Student: The target is an Xcc1710-like domain-containing protein from Gammaproteobacteria.

Target sequence: MKFSADLIDSPYLITAYEAGRIRLGEETLEHNLLLMPERLREPWPVQAIGELTPEMLEQFIAHRPDVVLFGTGAQQQFPPPALFAPLMKAGIGHEVMSTAAACRTYNILMGEGRPVLAALIL

Starting nanobody: QVQLQESGGGLVQAGGSLRLSCAASGGDFSIIIMGWFRQAPGKEREFVAASSWSTGRTYYADSVRGRFTISRDNAKNTVYLEMNSLKPEDTAVYYCAALADLSSSSDTYKLKAFWGQGTQVTVSS

Here is the predicted structure of the unmutated complex.
């Protein structure tokens, strides 16, 4: 059962977040992050949501998420809707929110066994 | 700080029923998911059932599906496990577990797992 002790102890579970810092299981990271349950856990070299281009988002398609969560930092920001065109064409949902909210949403979706991709600016 | 208190364990004959309760208390927290694991002597701990506060969904191990029912009382931060058609194989210590949000503000996030001390369930043949 995927929703078992493995979920509670998973190294892909976000266990803490504050501005500039995130904890996955017992490991603390201080860089922006791309995160996907059991598939993806790597630095994201983006400093601000305003740097994103549709071409950059197209790269997420290869990971085959059903939804992408964008954590825009301490406060929610609203990028132009045209940015998300590649995801919409691929049938991939997206949500934009503060990073703290994205952490909560990511953990819920992970617990449901969904292939969520979190793109987080810390 | 956050403590889980199980109750309702005991001795029952095969075919009987028991109802376990687990209440979370102690400080400011919001339950994300809460449920039950069990461990028989010499065995690894195994998942039994869970209820998600966030989605409303319930989850069951195949070995208990159809016999056990999990429910919750959100106001009391309490989860219940109704165990019917009990078998000797259900004999174990049942542990309550919860994932709770301990965040102090909307700008932070802190999640922690909590475990109860366990309650013995013994099913005699």
């Amino acid at each position: 059962m995927k929703f078992s002790a493995d979920l509670i102890d998973s190294p892909y579970l976000i266990t803490a977040y504050e501005a500039g810092r995130i904890r996955l299981g017992e490991e603390t990271l201080e860089h922006n992050l791309l995160l996907m349950p059991e598939r993806l856990r790597e630095p994201w070299p983006v400093q601000a949501i305003g740097e994103l281009t549709p071409e950059m988002l197209e790269q997420f398609i290869a990971h085959r998420p059903d939804v992408v969560l964008f954590g825009t930092g301490a406060q929610q920001q609203f990028p132009p809707p045209a940015l998300f065109a590649p995801l919409m064409k691929a049938g991939i949902g997206h949500e934009v929110m503060s990073t703290a909210a994205a952490c909560r949403t990511y953990n819920i979706l992970m617990g449901e066994g969904r292939p969520v991709l979190a793109a987080l600016i810390l | 700080q956050v403590q889980l208190q199980e109750s309702g364990g005991g001795l029952v004959q095969a075919g009987g029923s028991l109802r376990l309760s687990c209440a979370a208390s102690g400080g400011d927290f919001s339950i994300i998911i809460m449920g039950w694991f069990r461990q028989a002597p010499g065995k690894e701990r195994e998942f039994v059932a869970a209820s998600s506060w966030s989605t409303g969904r319930t989850y069951y191990a195949d070995s208990v599906r159809g016999r056990f029912t999990i429910s919750r009382d959100n106001a009391k931060n309490t989860v219940y496990l109704e165990m019917n058609s009990l078998k000797p194989e259900d004999t174990a210590v049942y542990y309550c577990a919860a994932l709770a949000d301990l965040s102090s503000s909307s700008d932070t996030y802190k999640l922690k797992a909590f475990w109860g001390q366990g309650t013995q369930v013994t099913v005699s043949s």

Every structure and binding outcome discussed here comes from computation rather than experiment.

With each chain numbered sequentially, what does the binder mutation S106P do?

Tutor: Predicted affinity is higher, and this candidate becomes the baseline. In the binder's CDR3, Ser106 only grazes target Ala100 and Arg104, whereas Pro106 hydrogen-bonds to Arg104 through its backbone. Proline restricts backbone motion, so it may hold the loop in a shape that suits this target helix.

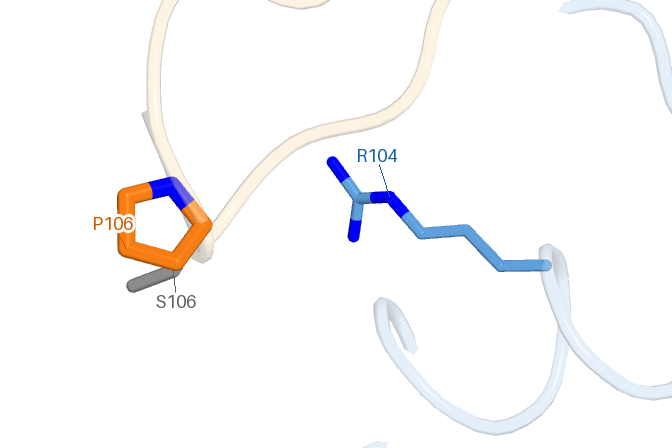
S106P beside target Arg104, with the old side chain gray, the new one orange and the target blue. Here and below, any dashes link polar atoms that lie close in one sampled model; some don't hold up in repeat predictions, and the text doesn't count them.

Student: What about Y109L, further along CDR3?

Tutor: Predicted affinity is about the same, so the baseline stays. Tyr109 lies against target Ile14, Cys103, Arg104 and Asn107, and hydrogen-bonds to Asn107. Leucine gives up Cys103 and Asn107 but touches Ile14, Tyr17 and Arg104. It also retains the backbone-to-backbone hydrogen bond with target Tyr17, which may help explain why a smaller side chain suffices.

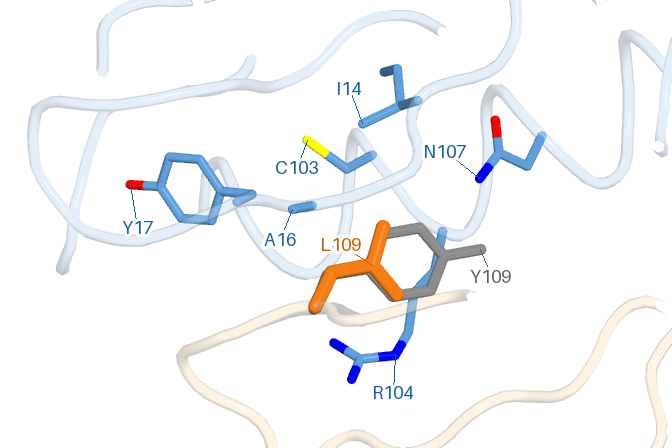
Y109L among target Ile14, Ala16, Tyr17, Cys103, Arg104 and Asn107.

Student: How do I32L, S52T and K110E fare together?

Tutor: They raise predicted affinity, and all three enter the baseline. Neither Ile32 in CDR1 nor Ser52 in CDR2 has a lasting contact. Now Leu32 rests against target Asn107 and Ile108, while Thr52 touches and hydrogen-bonds to target Glu112. Binder Arg57 and Tyr59 also gain bonds to the target backbone, at Glu112 and Gly111 respectively. Binder position 110 only skims target Thr15 and Ala16 with either charge. The contacts point toward the first two mutations, but neither is tested alone.

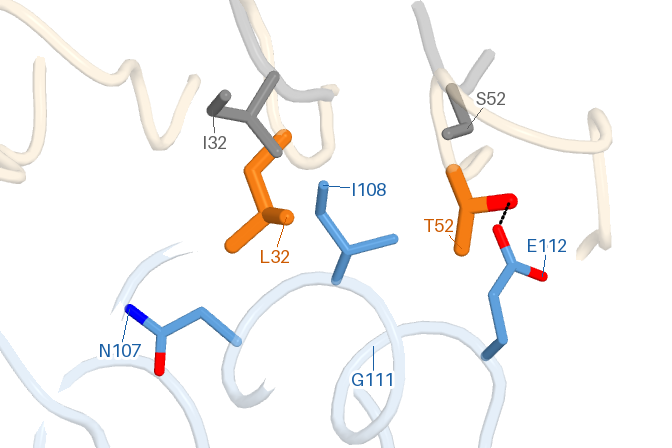
I32L and S52T with target Asn107, Ile108, Gly111 and Glu112.

Student: And Y109L on this baseline?

Tutor: Again predicted affinity holds level, and tyrosine stays. Leucine keeps just the contact with target Ile14 and the backbone bond to Tyr17. The ring's additional contacts, including its hydrogen bond to target Asn107, appear dispensable.

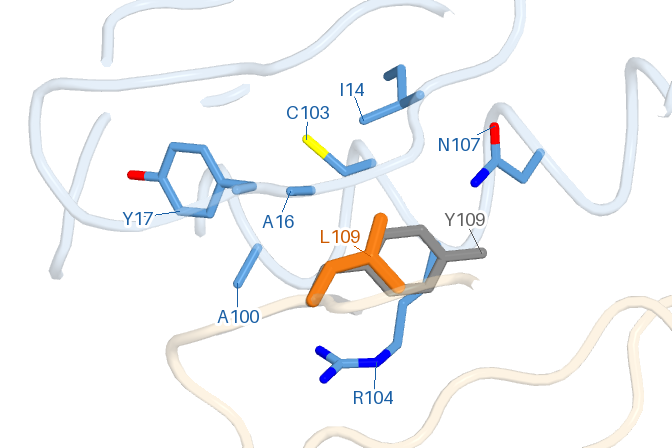
Y109L with target Ile14, Tyr17, Cys103, Arg104, Asn107 and their neighbours.

Student: What happens with T55S, S105D and A113L?

Tutor: There is little change in predicted affinity, so none is kept. In CDR2, Ser55 preserves threonine's hydrogen bonds to target Glu112 but loses its packing. In CDR3, two faint contacts firm up: Asp105 bonds through its backbone to target Arg104, and Leu113 reaches target Ile8. Binder Phe37 loses target Ser4. The gains and losses may cancel, or each may matter little.

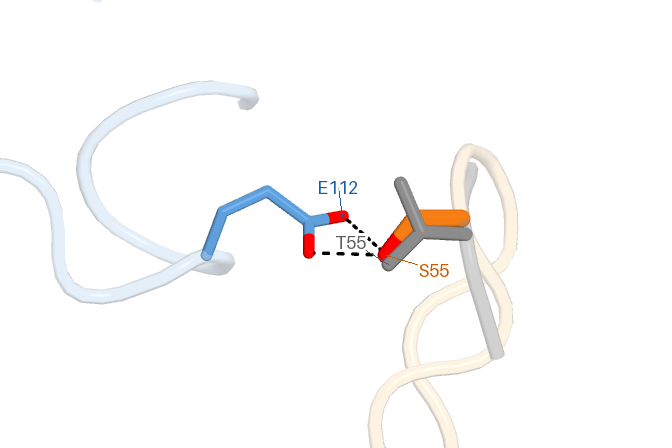
T55S beside target Glu112.

Student: How about I33V, L99E and D101L?

Tutor: Predicted affinity is far lower, and the baseline stands. In CDR3, Leu99 covers the hydrophobic target residues Leu7 and Ile8, while Asp101 forms a salt bridge with target Arg104. Glu99 instead meets target Phe3 and hydrogen-bonds to Ser4, and Leu101 lies against target Thr15. Val33 in CDR1 keeps target Phe3 and adds Leu7. The pose shifts, taking binder Leu32 off target Asn107 and Ile108. Losing both a hydrophobic patch and a charge pair is a plausible cause, though the mutations' effects cannot be separated.

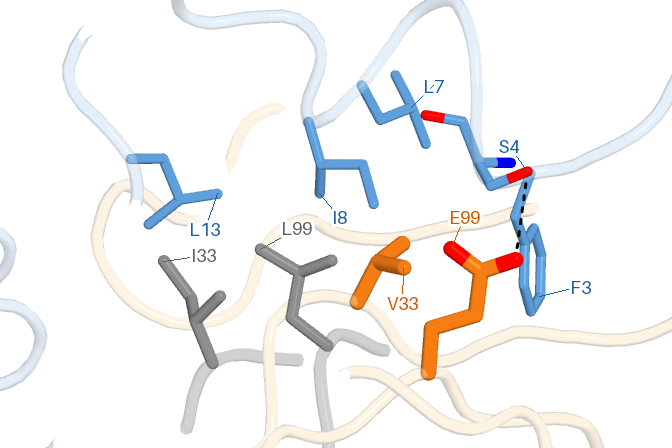
L99E and I33V with target Phe3, Ser4, Leu7, Ile8 and Leu13.

Student: What does I33A do alone?

Tutor: It leaves predicted affinity essentially unchanged and is not adopted. Ile33 touches target Phe3, while the shorter alanine has no stable partner, and binder Phe37 loses target Ser4. Those particular contacts seem to contribute little.

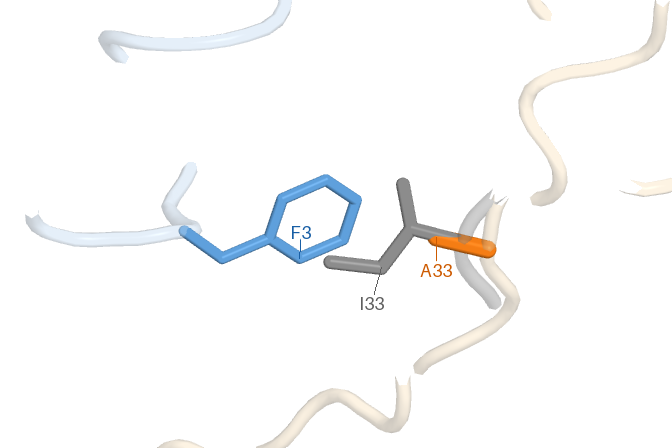
I33A beside target Phe3.

Student: What comes of L32R, S103E and E110T?

Tutor: This candidate has lower predicted affinity and is set aside. Arg32 retains leucine's contact with target Ile108 but loses Asn107, and it brings a positive charge close to target Arg104. Binder positions 103 and 110 remain marginal contacts, while binder Thr108 loses its backbone bond to Arg104. Charge repulsion is a reasonable suspect, although three residues change at once.

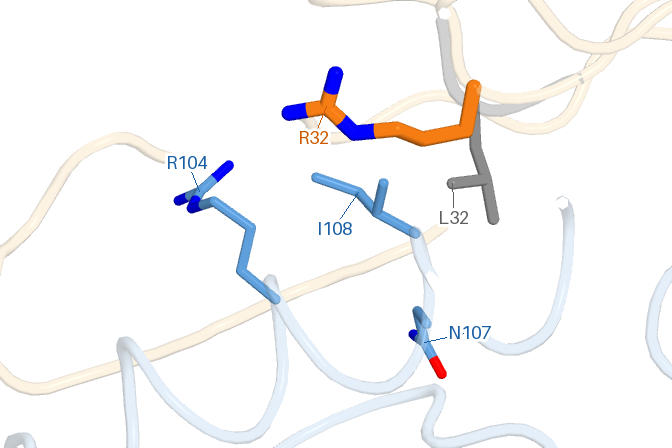
L32R near target Arg104, Asn107 and Ile108.

Student: And T52K, R57N and Y59V, all in CDR2?

Tutor: Predicted affinity falls, so the baseline is retained. Lys52 touches target Gly111 in place of threonine's hydrogen bond to Glu112. Asn57 hardly reaches Glu112, whose backbone arginine bonds to. Val59 loses both tyrosine's contact with target Phe3 and its bond to the Gly111 backbone. Together they strip much of the polar network around this helix end, which probably accounts for the drop.

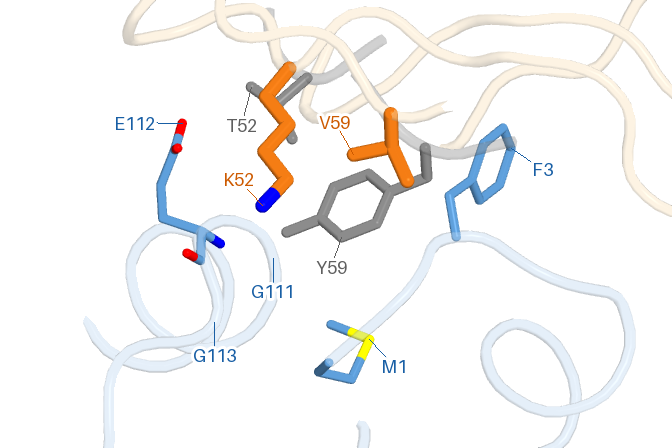
T52K and Y59V with target Met1, Phe3, Gly111, Glu112 and Gly113.

Student: What about T55H, R57A and L111Y?

Tutor: Predicted affinity is much lower, and none carries forward. In the baseline, binder Thr55 and Arg57 hydrogen-bond to target Glu112, while Leu111 in CDR3 sits against target Leu13 and Thr15 and pairs with the Thr15 backbone. The candidate cannot be placed reliably on the target, so its contacts are unknown. Larger rings might crowd both sites, but that is conjecture.

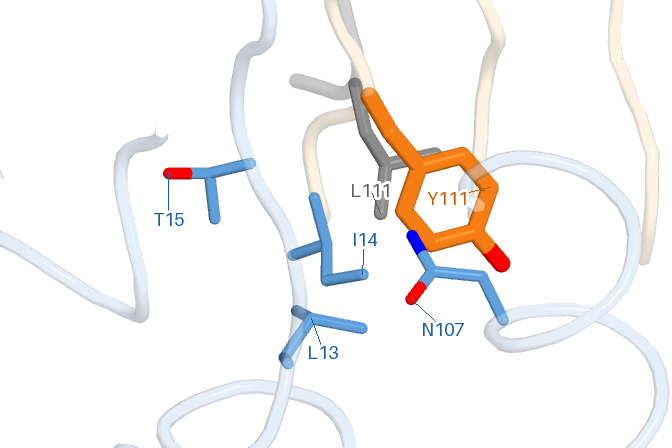
L111Y with target Leu13, Ile14, Thr15 and Asn107.

Student: How does R57G fare by itself?

Tutor: Predicted affinity scarcely moves, and arginine stays. Glycine gives up both the packing against target Glu112 and the bond to its backbone, so those arginine contacts appear optional when the rest of CDR2 holds.

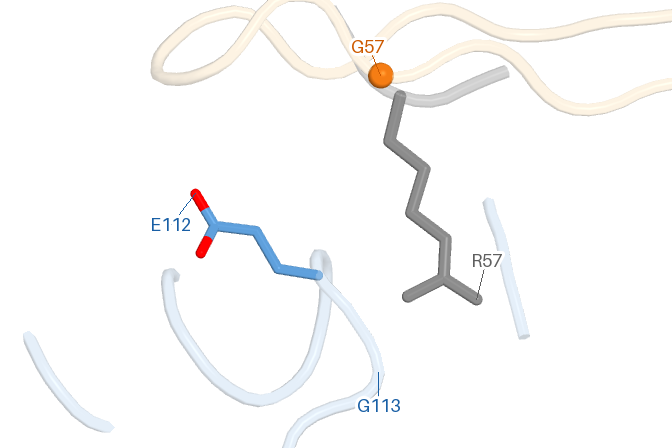
R57G beside target Glu112 and Gly113.

Student: And S54Y, in the same loop?

Tutor: The result is similar predicted affinity, with no change of baseline. Ser54 brushes target Ile108 and Glu112, and tyrosine settles against Ile108. There is apparently room for a ring, but the added contact brings no clear benefit.

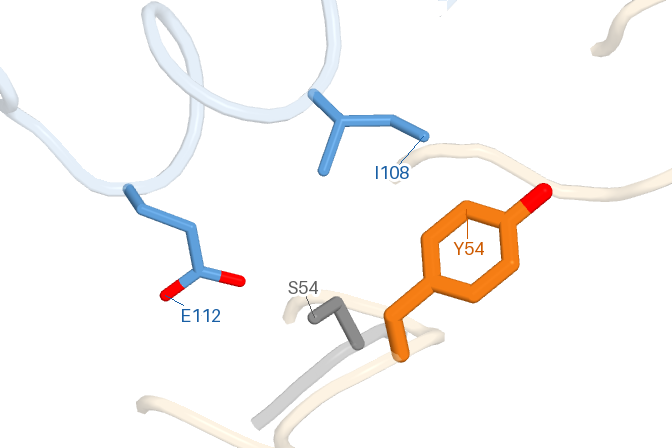
S54Y beside target Ile108 and Glu112.

Student: What does Y109W do?

Tutor: It lowers predicted affinity sharply and is dropped. Tryptophan keeps target Ile14, Cys103, Arg104 and the Tyr17 backbone bond, but trades Asn107 for packing against Tyr17 and a bond to the Ala100 backbone. Binder Glu110 gains a salt bridge with target Arg23, while binder Thr108 loses its backbone bond to Arg104. Since leucine also loses Asn107 without penalty, the likelier problem is that the larger ring displaces CDR3.

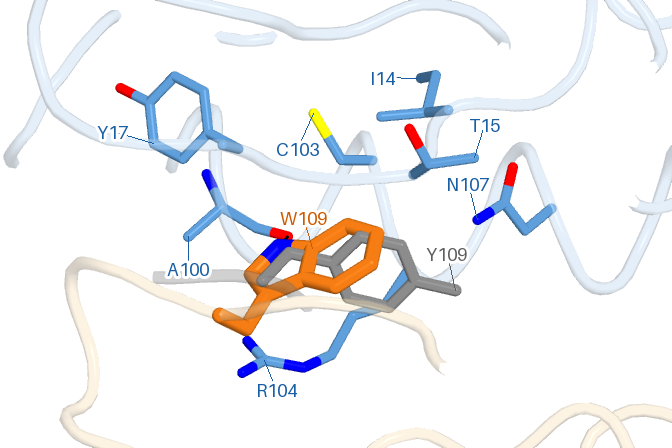
Y109W among target Ile14, Thr15, Tyr17, Ala100, Cys103, Arg104 and Asn107.

Student: What happens with I33P?

Tutor: Predicted affinity is far lower, so isoleucine remains. Proline loses target Phe3, but so does the tolerated alanine. Here binder Leu32 also leaves target Asn107 and Ile108, and binder Phe47 leaves Phe3, while binder Trp53 moves onto Asn107. This suggests that proline, with its constrained backbone and missing amide hydrogen, distorts CDR1 and its surroundings.

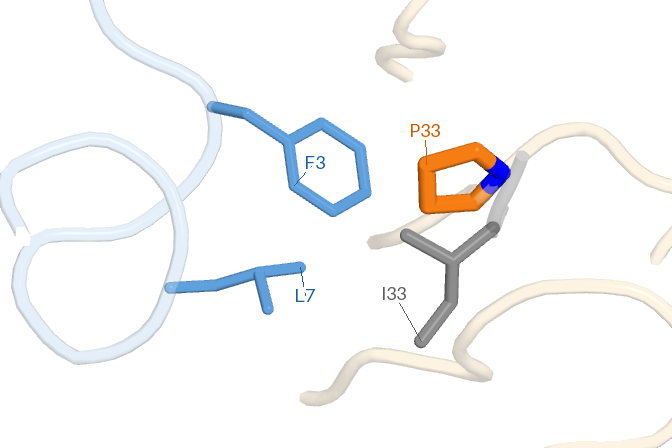
I33P near target Phe3 and Leu7.

Student: How about D28T, also in CDR1?

Tutor: Predicted affinity is higher, and Thr28 joins the baseline. Neither aspartate nor threonine makes a persistent contact with the target. The mutation removes a negative charge, but the contacts do not explain the gain.

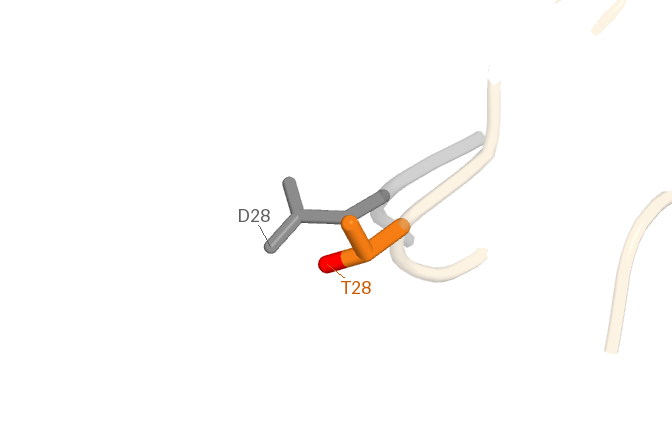
D28T, with no target residue near enough to draw.

Student: And R57L?

Tutor: That lowers predicted affinity and is not kept. Leucine still touches target Glu112, but its side chain cannot hydrogen-bond to that backbone. Glycine lacks the bond too, at no evident cost, so the difference may lie with the neighbours: with leucine, binder Thr52 loses its hydrogen bond to Glu112, and Thr55 loses its backbone bond there.

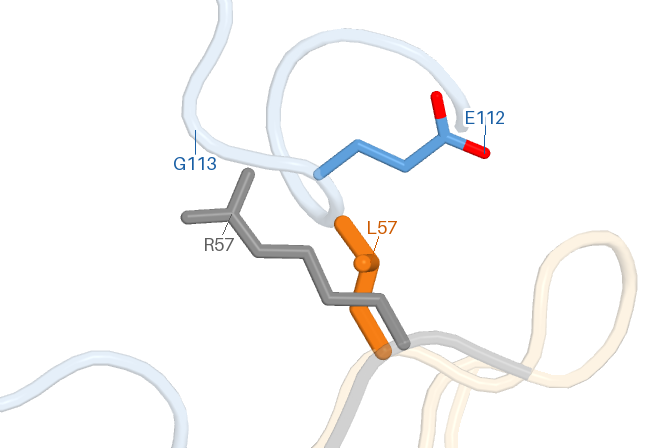
R57L beside target Glu112 and Gly113.

Student: What does M34F do?

Tutor: Predicted affinity goes down, so methionine stays. Neither side chain at this CDR1 position engages the target, yet binder Thr55 loses its backbone bond to target Glu112. This position usually faces a nanobody's core, so a rigid ring may disturb the loops indirectly.

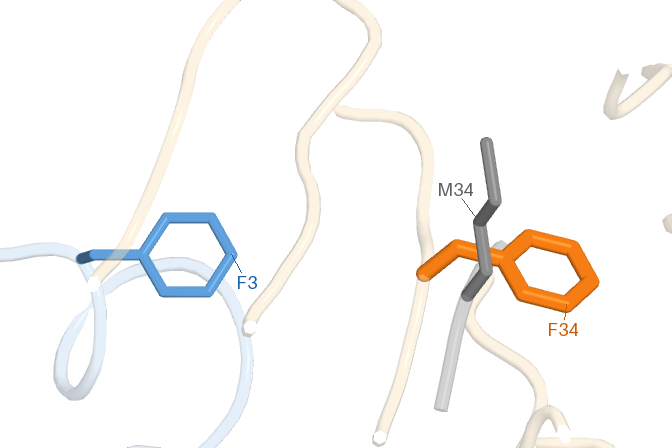
M34F with target Phe3.

Student: What about M34I, A50Y and R57N together?

Tutor: Predicted affinity drops a long way, leaving the baseline in place. Ile34 remains out of contact. In CDR2, Tyr50 reaches target Leu7, where alanine has no partner, and Asn57 only grazes target Glu112. Binder Thr52 loses its hold on Glu112, and Thr55 loses its backbone bond there. Disruption of that network probably outweighs the new contact, though no single mutation can be blamed.

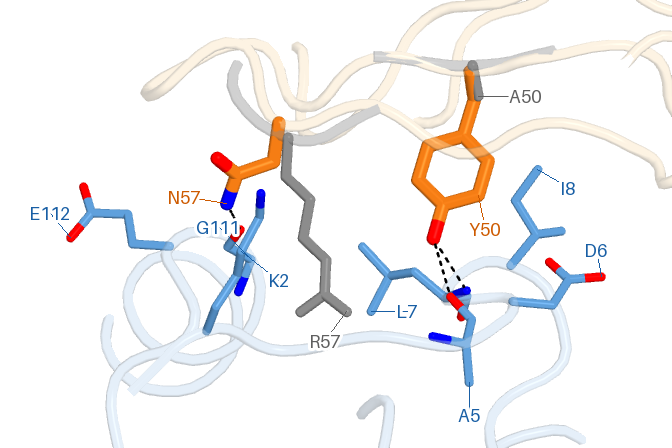
A50Y and R57N near target Leu7, Ile8, Gly111 and Glu112, with the old binder overlaid on the new pose.

Student: Which design comes out best overall?

Tutor: The one carrying D28T, I32L, S52T, S106P and K110E. Its predicted affinity is far higher than the starting nanobody's, and its interface is modelled with confidence.

Final sequence: QVQLQESGGGLVQAGGSLRLSCAASGGTFSILIMGWFRQAPGKEREFVAASTWSTGRTYYADSVRGRFTISRDNAKNTVYLEMNSLKPEDTAVYYCAALADLSSSPDTYELKAFWGQGTQVTVSS

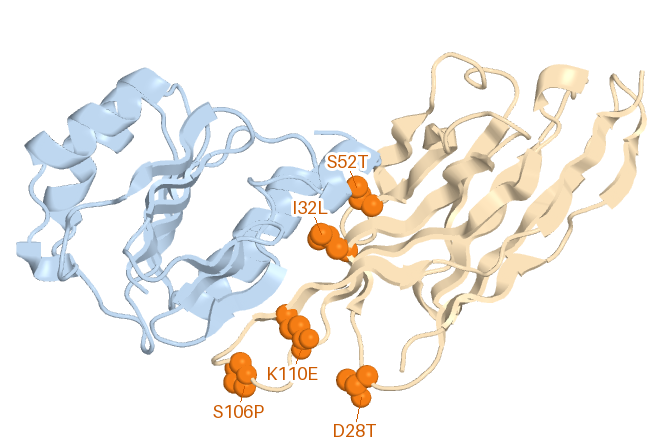
The final complex, with the target pale blue, the binder pale orange and the side chains that differ from the start as orange spheres.

Student: So what does this target want from a binder?

Tutor: The predictions favor hydrophobic side chains on three target patches: binder Leu99 against Phe3, Leu7 and Ile8, binder Leu32 against Asn107 and Ile108, and binder Leu111 against Leu13 and Thr15. They favor small hydroxyl-bearing residues at binder positions 52 and 55 to bond with target Glu112, and an acidic residue at 101 to pair with target Arg104. Most of this rests on combined mutations, so individual contributions are uncertain.

Single mutations support binder Pro106 and Thr28, although neither holds a steady contact in the final model. At binder position 109, tyrosine or leucine can cover target Ile14 while the backbone pairs with Tyr17.

In the binder, the predictions disfavor tryptophan at 109, proline at 33, phenylalanine at 34, leucine at 57 and probably a positive charge at 32. Trimming a side chain is tolerated at 33, 57 and 109, whereas changes that unsettle the neighbouring bonds to target Arg104 or Glu112 tend to lower predicted affinity.